# Side-chain substitutions in a minibinder for a PTS glucose transporter subunit

The target is the PTS glucose transporter subunit IIABC from Eubacteriales, or possibly one domain of it.

Target sequence: MFGLFKKTETLNASVSGKVIPITEVEDEVFSQKMMGDGYAIRPKDGVIYAPADGVVTQAFKTKHAVVFHTGGGIDLLIHVGLDTVELKGDGMTLHVSDGQKMKAGEPLITADFDYIKEQGKKTDVIVVLMNPDKINNFDVTYGEIAANEPVCKIKLK

Starting design, a 65-residue minibinder: DERERRLFIKFVRLLAEVPLGVSAYERAVKYISPEQVSYLESYPEFTREEAEYVARELRKARRRR

Folding the sequences together gives this model.
């Protein structure tokens, strides 16, 4: 039974900052959980890290988001800022490509949050757990956190 | 109303960008009715390509359920 069925998975904070409930994000598509449940981090710095071992399934051409498949089978949307698709890649550097295998703590995106704010965009980094059928529940540690520290413990189905 | 319209537009834009093979479209059928799918091409905010793509994927997802 050991190693054949993973019952829990831990996600680390993708960015240093303040962890907030997804319902506090100032974007109703996220705050009303239309893309799924999750959490957000108001960032202190601009390097966005892989939150777990896994695979980048999509690196967006506009560089503001990735879809990430974790070793525990969870699909994550990691979305940098609000309405940042409108920046068309400006202010963000993508470090990964589609299909890339990752270890927790490897960089995904570097975001220039000063530039993003200058363009009138909010900076919240949103993590959406897209496949609830795989999840019994999850617990988020809210408040200040350093990147790569445990932030979300998932109980898998 | 206008708030619901803006929300719908933003949601469809995000759907158009996520890759196939994630559960986004399976979730989206809970928020977007078949009637709303039939109106996607009438929204000036979407390109024809975006509207057709999202409509097709929503119809596929609904049939799988």
């Amino acid at each position: 039974m050991f190693g054949l069925f993973k019952k829990t998975e831990t996600l680390n904070a993708s960015v240093s900052g303040k962890v907030i409930p997804i319902t506090e994000v100032e974007d109703e598509v996220f705050s009303q959980k239309m893309m799924g449940d999750g959490y957000a981090i108001r960032p202190k710095d601009g390097v966005i890290y892989a939150p777990a071992d896994g695979v980048v399934t999509q690196a967006f051409k506009t560089k503001h988001a990735v879809v990430f498949h974790t070793g525990g089978g969870i699909d994550l949307l990691i979305h940098v800022g609000l309405d940042t698709v409108e920046l068309k890649g400006d202010g963000m550097t993508l470090h990964v490509s589609d299909g890339q295998k990752m270890k927790a703590g490897e960089p995904l995106i570097t975001a220039d949050f000063d530039y993003i704010k200058e363009q009138g965009k909010k900076t919240d980094v949103i993590v959406v757990l897209m496949n609830p059928d795989k999840i019994n529940n999850f617990d988020v540690t809210y408040g200040e956190i350093a990147a790569n520290e445990p932030v979300c413990k998932i109980k898998l189905k | 109303d206008e708030r619901e319209r803006r929300l719908f537009i933003k949601f469809v834009r995000l759907l158009a960008e996520v890759p196939l093979g994630v559960s986004a479209y399976e979730r989206a059928v809970k928020y977007i009715s078949p009637e709303q799918v039939s109106y996607l091409e009438s929204y000036p905010e979407f390109t024809r390509e975006e509207a057709e793509y999202v409509a097709r994927e929503l119809r596929k997802a609904r049939r799988r359920r």

The binder meets the target with two helices and the loop between them. On helix 1, Arg3 forms a salt bridge with target Glu28, and Lys10 with target Asp27 and Asp83. Leu7, Phe11 and Leu14 cover a hydrophobic patch of target Val29, Phe30, Met34 and Met35, while Glu17 lies against target Phe60. In the loop, Pro19 rests on target Gln58 and Val67, and Val22 on target Asp75 and Met130. On helix 2, Arg27 meets target Met35, Gly36 and Pro132, and Tyr31 meets target Met34.

All structures and effects on binding described here are computed predictions, not measurements. Substitutions are always in the binder, and each design is made from and compared with the running best, initially the starting design.

Design 1. With K10V and V18K, predicted binding falls sharply, and the binder cannot be placed with confidence. Valine cannot replace the salt bridges from Lys10 to target Asp27 and Asp83. Lysine at 18 brings a charge to a position that grazed target Met35, Phe60 and Met130. Either could be costly.

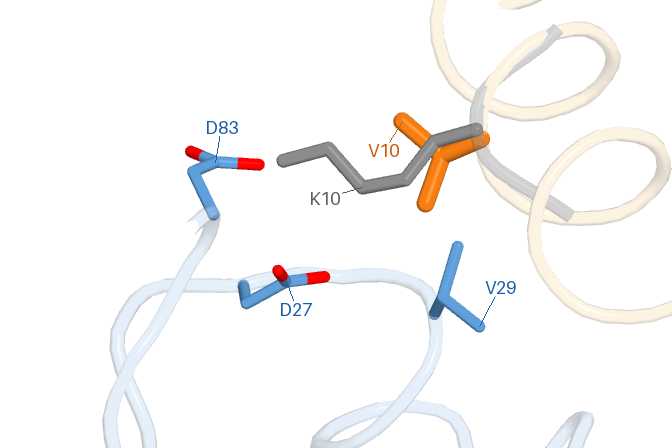
K10V laid onto the earlier pose near target Asp27, Val29 and Asp83, with the old side chain gray, the new one orange and target residues blue. In every panel, a dashed line is a polar contact in that particular model; the text follows the consensus of the predictions, so the two can differ.

Design 2. F11A and R27G greatly worsen predicted affinity, and no reliable pose emerges. Alanine removes the ring that covered target Val29, Met34 and Met35, and glycine removes the side chain that reached Met35, Gly36 and Pro132. Both helices presumably lose their hold on the same region.

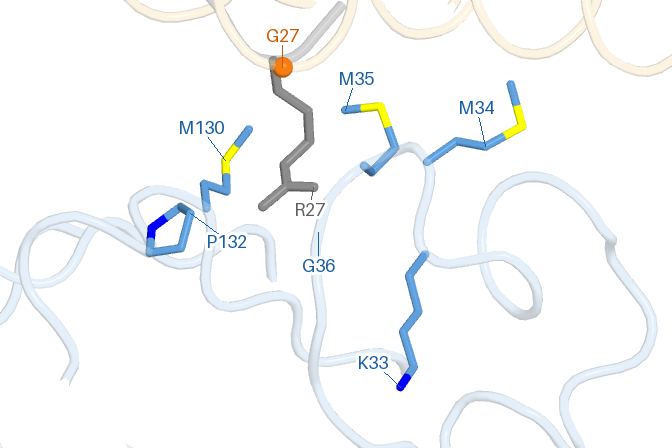
R27G laid onto the earlier pose near target Met35, Gly36 and Pro132.

Design 3. If V22P and Y31F are made, the running best is expected to be matched. Pro22 gives up valine's contacts with target Asp75 and Met130, and Pro19 leaves target Val67, but binder Leu20 now reaches Met130. Phe31 rests on target Met34 as tyrosine did, suggesting that the hydroxyl is dispensable. Neither change is kept.

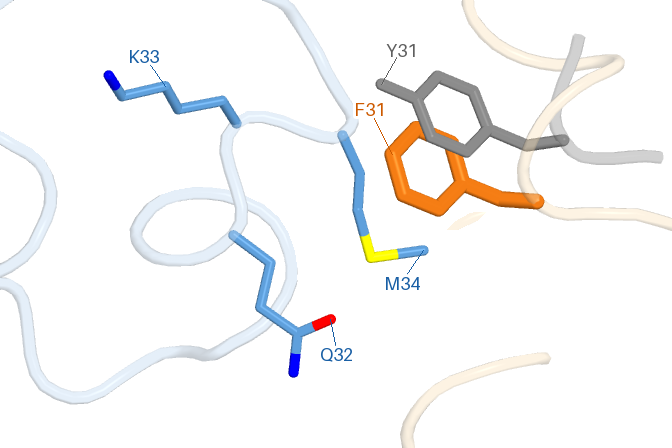
Y31F beside target Gln32, Lys33 and Met34.

Design 4. With R3K and E17H, predicted binding stays about level. Lysine retains the positive charge and the salt bridge to target Glu28, and histidine lies against target Phe60 as glutamate did. The starting design remains the running best.

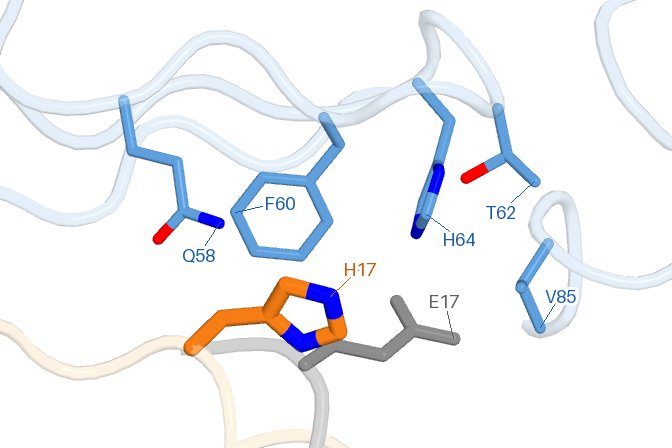
E17H near target Phe60, Thr62 and His64.

Design 5. L14V and E17I worsen predicted affinity. Leu14 spanned target Val29, Phe30 and Met35, whereas the shorter valine reaches only Met35. Ile17 still meets target Phe60. Lost reach at 14 is a plausible cause, although isoleucine may contribute.

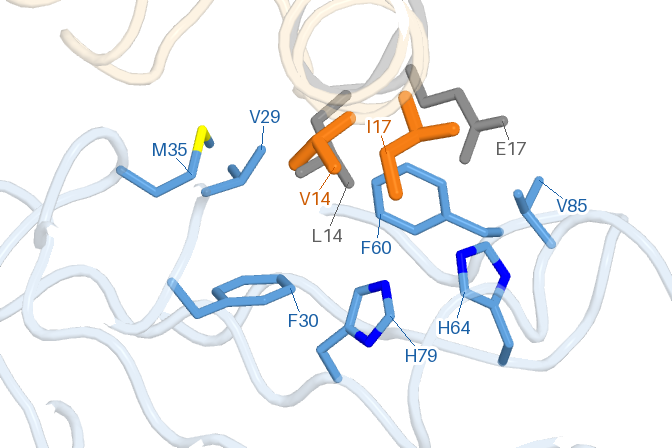
E17I and L14V near target Val29, Phe30, Met35 and Phe60.

Design 6. If F11W and R27I are made, the running best is predicted to remain by far the better binder. Trp11 keeps the contacts of phenylalanine and adds a hydrogen bond to the target Met34 backbone. Ile27, however, keeps only target Pro132, losing Met35 and Gly36. Binder Leu15 gains Met35, while Pro19 leaves target Val67. An added hydrogen bond does not guarantee a better interface.

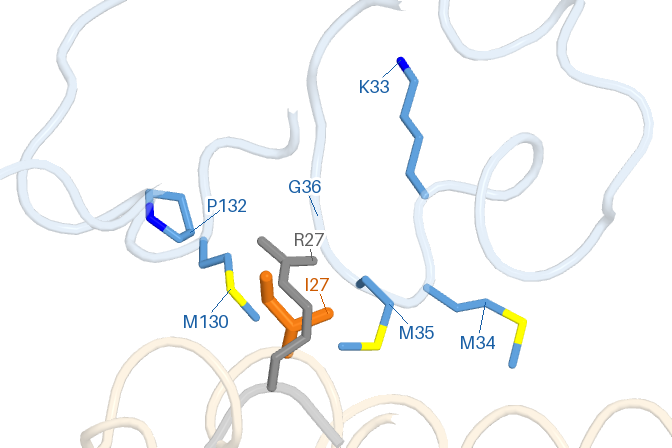
R27I near target Met35, Gly36 and Pro132.

Design 7. With F11M alone, predicted binding drops steeply. Met11 touches target Val29 and Met34 but loses Met35, and binder Pro19 again leaves target Val67. Hydrophobicity is evidently not enough at 11, where a slender, flexible chain may fill the space less well than a ring.

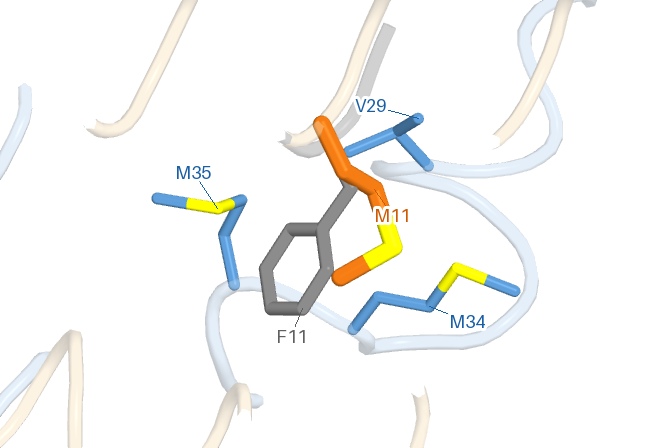
F11M beside target Val29, Met34 and Met35.

Design 8. E17R improves predicted affinity, and this design becomes the running best. Arginine lies against target Phe60 as glutamate did, and binder Leu14 loses target Val29, so the contacts alone do not explain the gain. A positive group may suit an aromatic ring, and a surface with several acidic residues, better than a negative one.

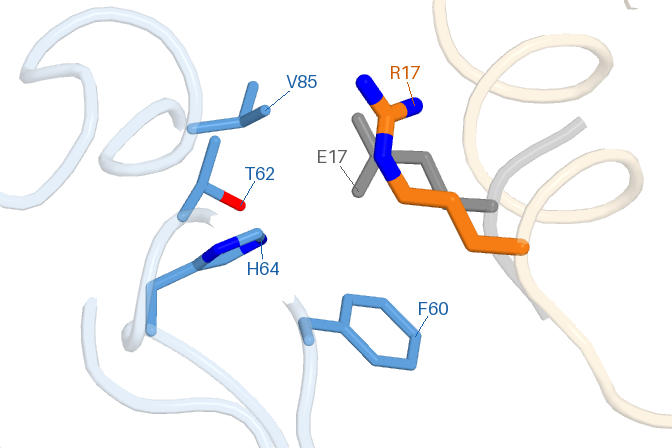
E17R near target Phe60, Thr62, His64 and Val85.

Design 9. If F11L and S23G are made, the running best is expected to be outperformed, so both are carried forward. Leu11 loses target Val29 but keeps both Met34 and Met35. Ser23 only brushed target residues Met130 to Asp133, and glycine makes no lasting contact. Leucine may fit the methionines well, or glycine may ease the loop's conformation, but the two effects cannot be separated.

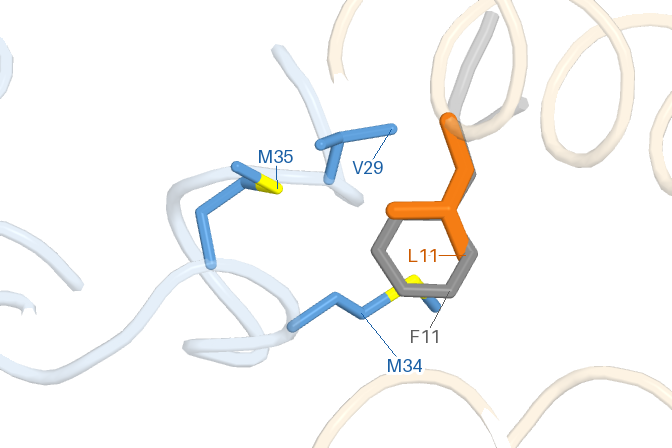
F11L beside target Val29, Met34 and Met35.

Design 10. With L7Y and P19D, predicted binding falls far, and the pose becomes uncertain. Tyrosine adds bulk where Leu7 met target Glu28. Aspartate replaces the rigid proline that rested on target Gln58 and Val67. Crowding, a looser loop or a charge beside valine could each contribute.

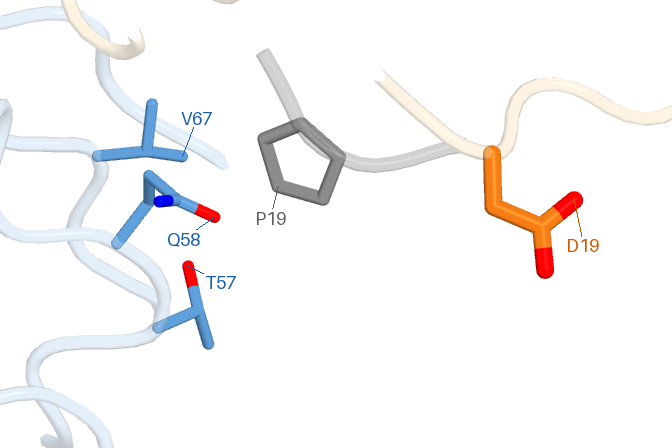
P19D laid onto the earlier pose near target Thr57, Gln58 and Val67.

Design 11. R13V and R17I greatly worsen predicted affinity, leaving no dependable pose. Arg13 was just within reach of target Val85 and Glu86, and Arg17 lay against Phe60. Two long, positive side chains give way to β-branched ones, which may weaken both the electrostatic attraction and the helix.

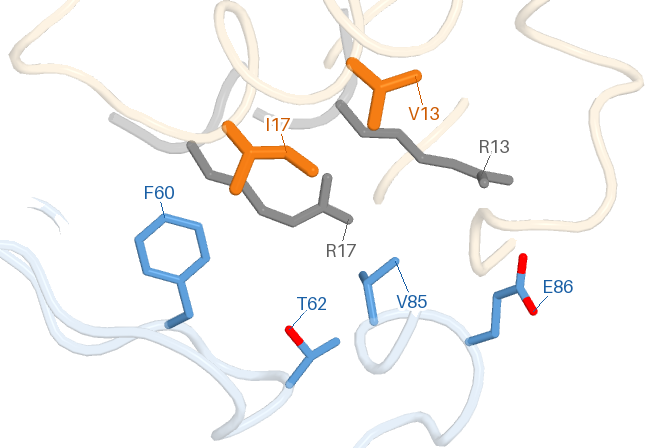
R17I and R13V near target Phe60, Val85 and Glu86.

Design 12. If V22Y and R27M are made, the running best is predicted to stay far ahead. Tyr22 keeps valine's contacts, reaches target Val67 and hydrogen-bonds to Thr57. Binder Leu15 gains target Met35, and Tyr31 bonds to the target Gln32 backbone. In the running best, however, Arg27 hydrogen-bonds to the backbone of target Met35 and Met130. Methionine loses these bonds and touches only Gly36 and Pro132, which may outweigh the gains.

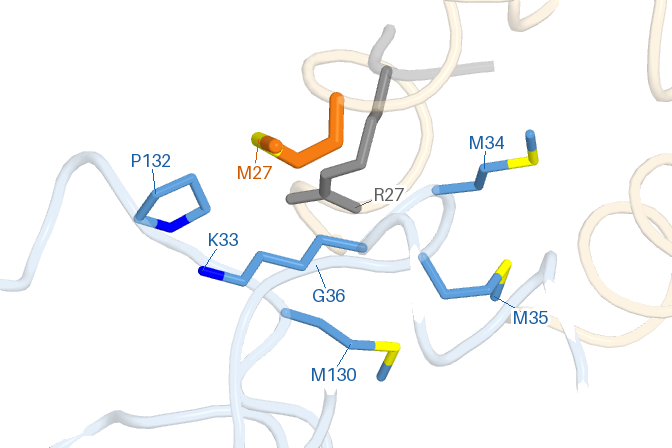
R27M near target Met35, Gly36, Met130 and Pro132.

Design 13. With G21A and R27Y, predicted binding declines sharply. Gly21 scarcely reached target Asp75, whereas alanine presses against Asp75 and Met130. Tyr27 covers target Met35, Gly36, Met130 and Pro132 without arginine's backbone hydrogen bonds. Contacts appear elsewhere, but binder Val22 loses its partners and Pro19 leaves target Val67, suggesting that the added bulk displaces the loop.

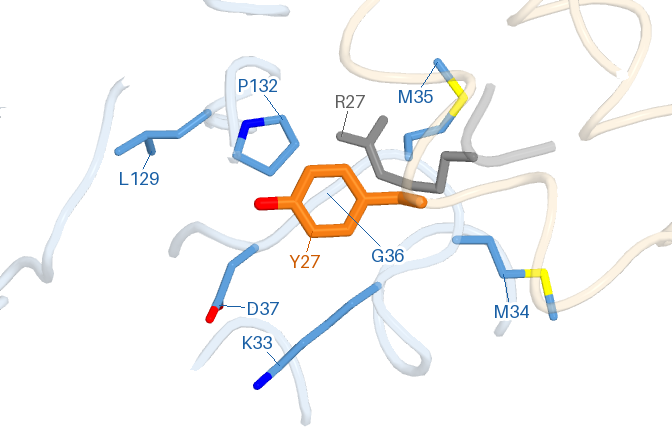
R27Y near target Met34, Met35, Gly36 and Pro132.

Design 14. Y31H leaves predicted affinity essentially unchanged and is not kept. Histidine rests on target Met34 just as tyrosine did. Together with design 3, this suggests that several kinds of flat ring serve here.

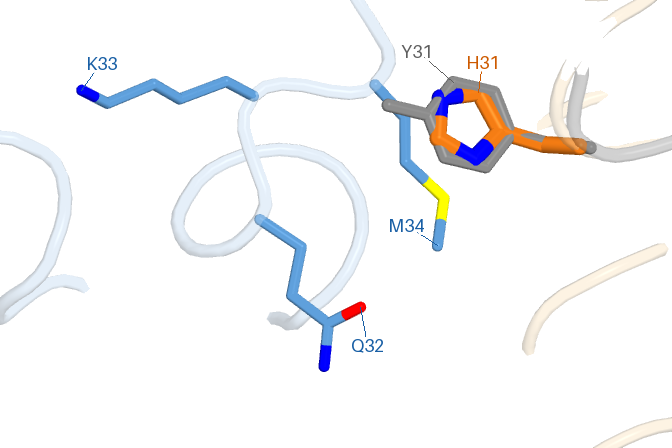
Y31H beside target Gln32, Lys33 and Met34.

Design 15. If R27Q is made, the running best is expected to be matched, so arginine stays. Glutamine keeps target Met35 and Gly36 and trades arginine's hydrogen bonds for one to the backbone of target Lys33, a residue that binder Tyr31 now also touches. Positive charge thus appears optional at 27, perhaps provided that the side chain can still bond to the target backbone.

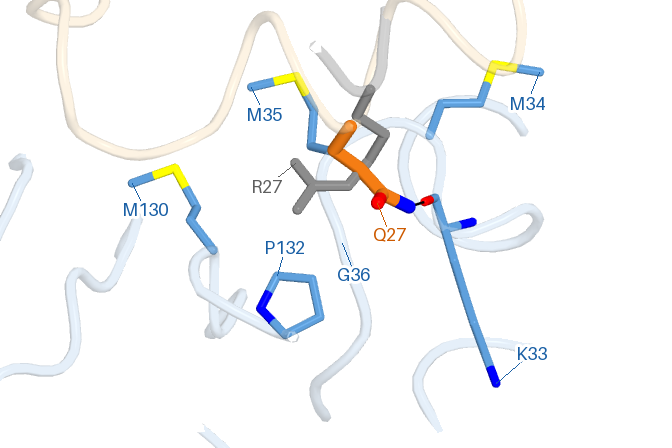
R27Q near target Lys33, Met34, Met35 and Gly36.

Design 16. With L11I and L14M, predicted binding drops steeply. Ile11 keeps target Met34 but loses Met35, and Met14 keeps Met35 but loses Phe30. Both substitutions preserve hydrophobicity and approximate size, so side-chain shape probably matters on this patch.

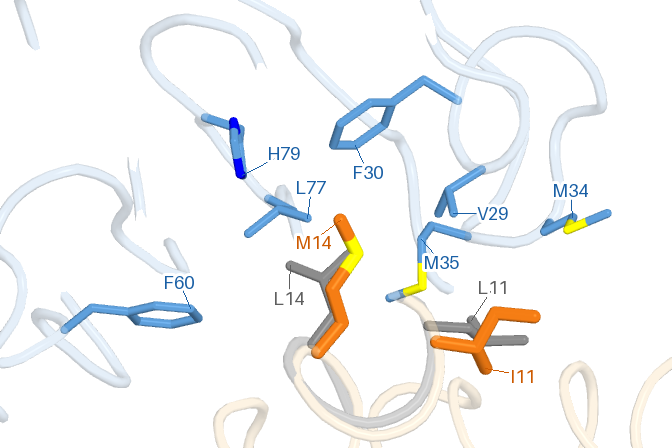
L14M and L11I near target Phe30, Met34 and Met35.

Design 17. L7V and Y31H improve predicted affinity, and both enter the running best. Leu7 had come to touch only target Glu28, whereas valine meets Glu28 and Met34. His31 keeps its contact with Met34. Because Y31H alone was neutral in design 14, L7V is the likelier source of the gain, perhaps because a smaller side chain lets helix 1 settle closer.

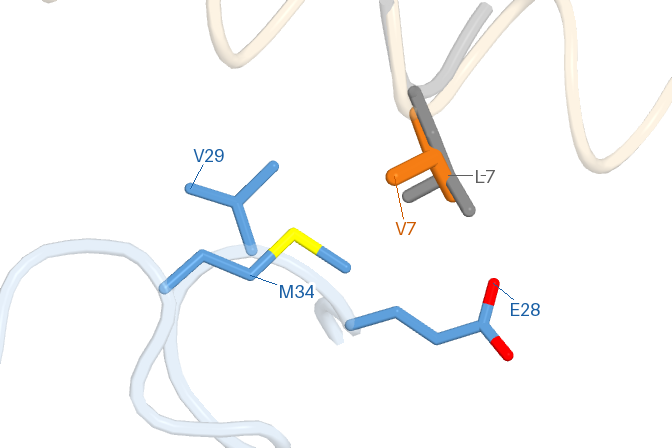
L7V beside target Glu28, Val29 and Met34.

Design 18. If P19D and R27S are made, the running best is predicted to remain the better binder. Asp19 forms a hydrogen bond to target Gln58 through its backbone but loses Val67, and Ser27 keeps only target Met35. New backbone hydrogen bonds join binder Ala24 and Ala28 to target Met130 and Met34, respectively. These apparently do not compensate, as binder Val22 also loses its contacts and Arg13 loses the salt bridge it makes to target Glu86 in the running best.

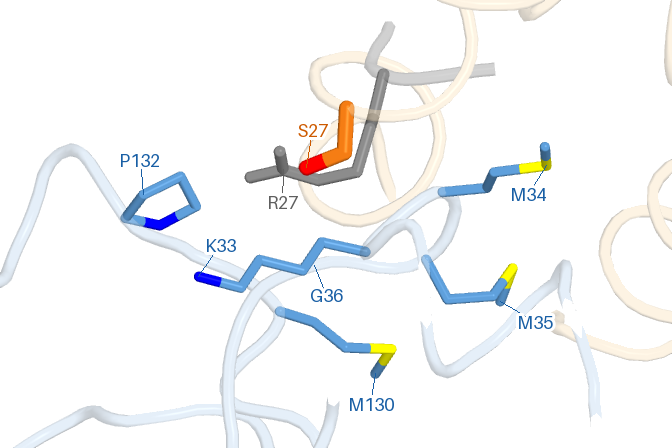
R27S near target Met34, Met35, Gly36 and Met130.

Design 19. With L14K and R27D, predicted binding falls. Lys14 keeps target Phe30 and Met35, adds Val29 and forms a salt bridge with Asp27. The binder's new aspartate at 27 keeps target Met35 and Gly36 but loses Met34. Despite some gains elsewhere, binder Leu11 loses Met35 and Arg13 loses its bridge to target Glu86. Placing charges against a hydrophobic patch may cost more than the new salt bridge returns.

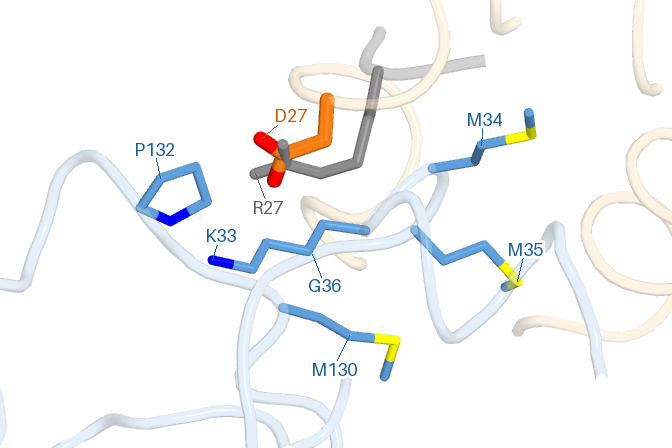
R27D near target Met34, Met35 and Gly36.

The best design overall is design 17, which carries L7V, F11L, E17R, S23G and Y31H. It is predicted to bind far better than the starting design, and its interface is modelled with confidence.

Final sequence: DERERRVFIKLVRLLARVPLGVGAYERAVKHISPEQVSYLESYPEFTREEAEYVARELRKARRRR

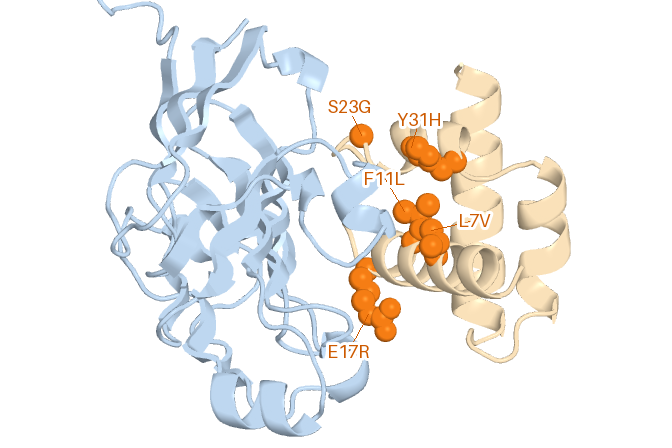
The whole final complex, with the target pale blue, the binder pale orange and side chains that differ from the start shown as orange spheres.

The predictions favor a binder that closely covers target Val29, Phe30, Met34 and Met35. Leucines at binder positions 11 and 14 form the center of this contact, flanked by a small hydrophobic residue at 7 and a ring at 31. Around it they favor positive side chains: Lys10 for target Asp27 and Asp83, Arg13 for Glu86, Arg17 against Phe60, and arginine or lysine at 3 beside Glu28. Position 27 suits a long, polar side chain, arginine or glutamine, lying along target Met35 and Gly36. In the loop, the favored design keeps Val18 against target Phe60 and Met130, Pro19 on Gln58 and Val67, and Val22 on Asp75 and Met130, although position 22 appears to tolerate proline.

The clearest substitution to avoid is methionine at 11. Other warnings come from paired substitutions and are less certain: removing the positive charges at 10, 13 or 17, replacing Leu14, putting alanine, isoleucine or tryptophan at 11, adding bulk at 7, 21 or 22, introducing charge at 18 or 19, and making position 27 short or hydrophobic. Throughout, the predictions favor a good fit on the methionine patch over extra contacts gained by disturbing it.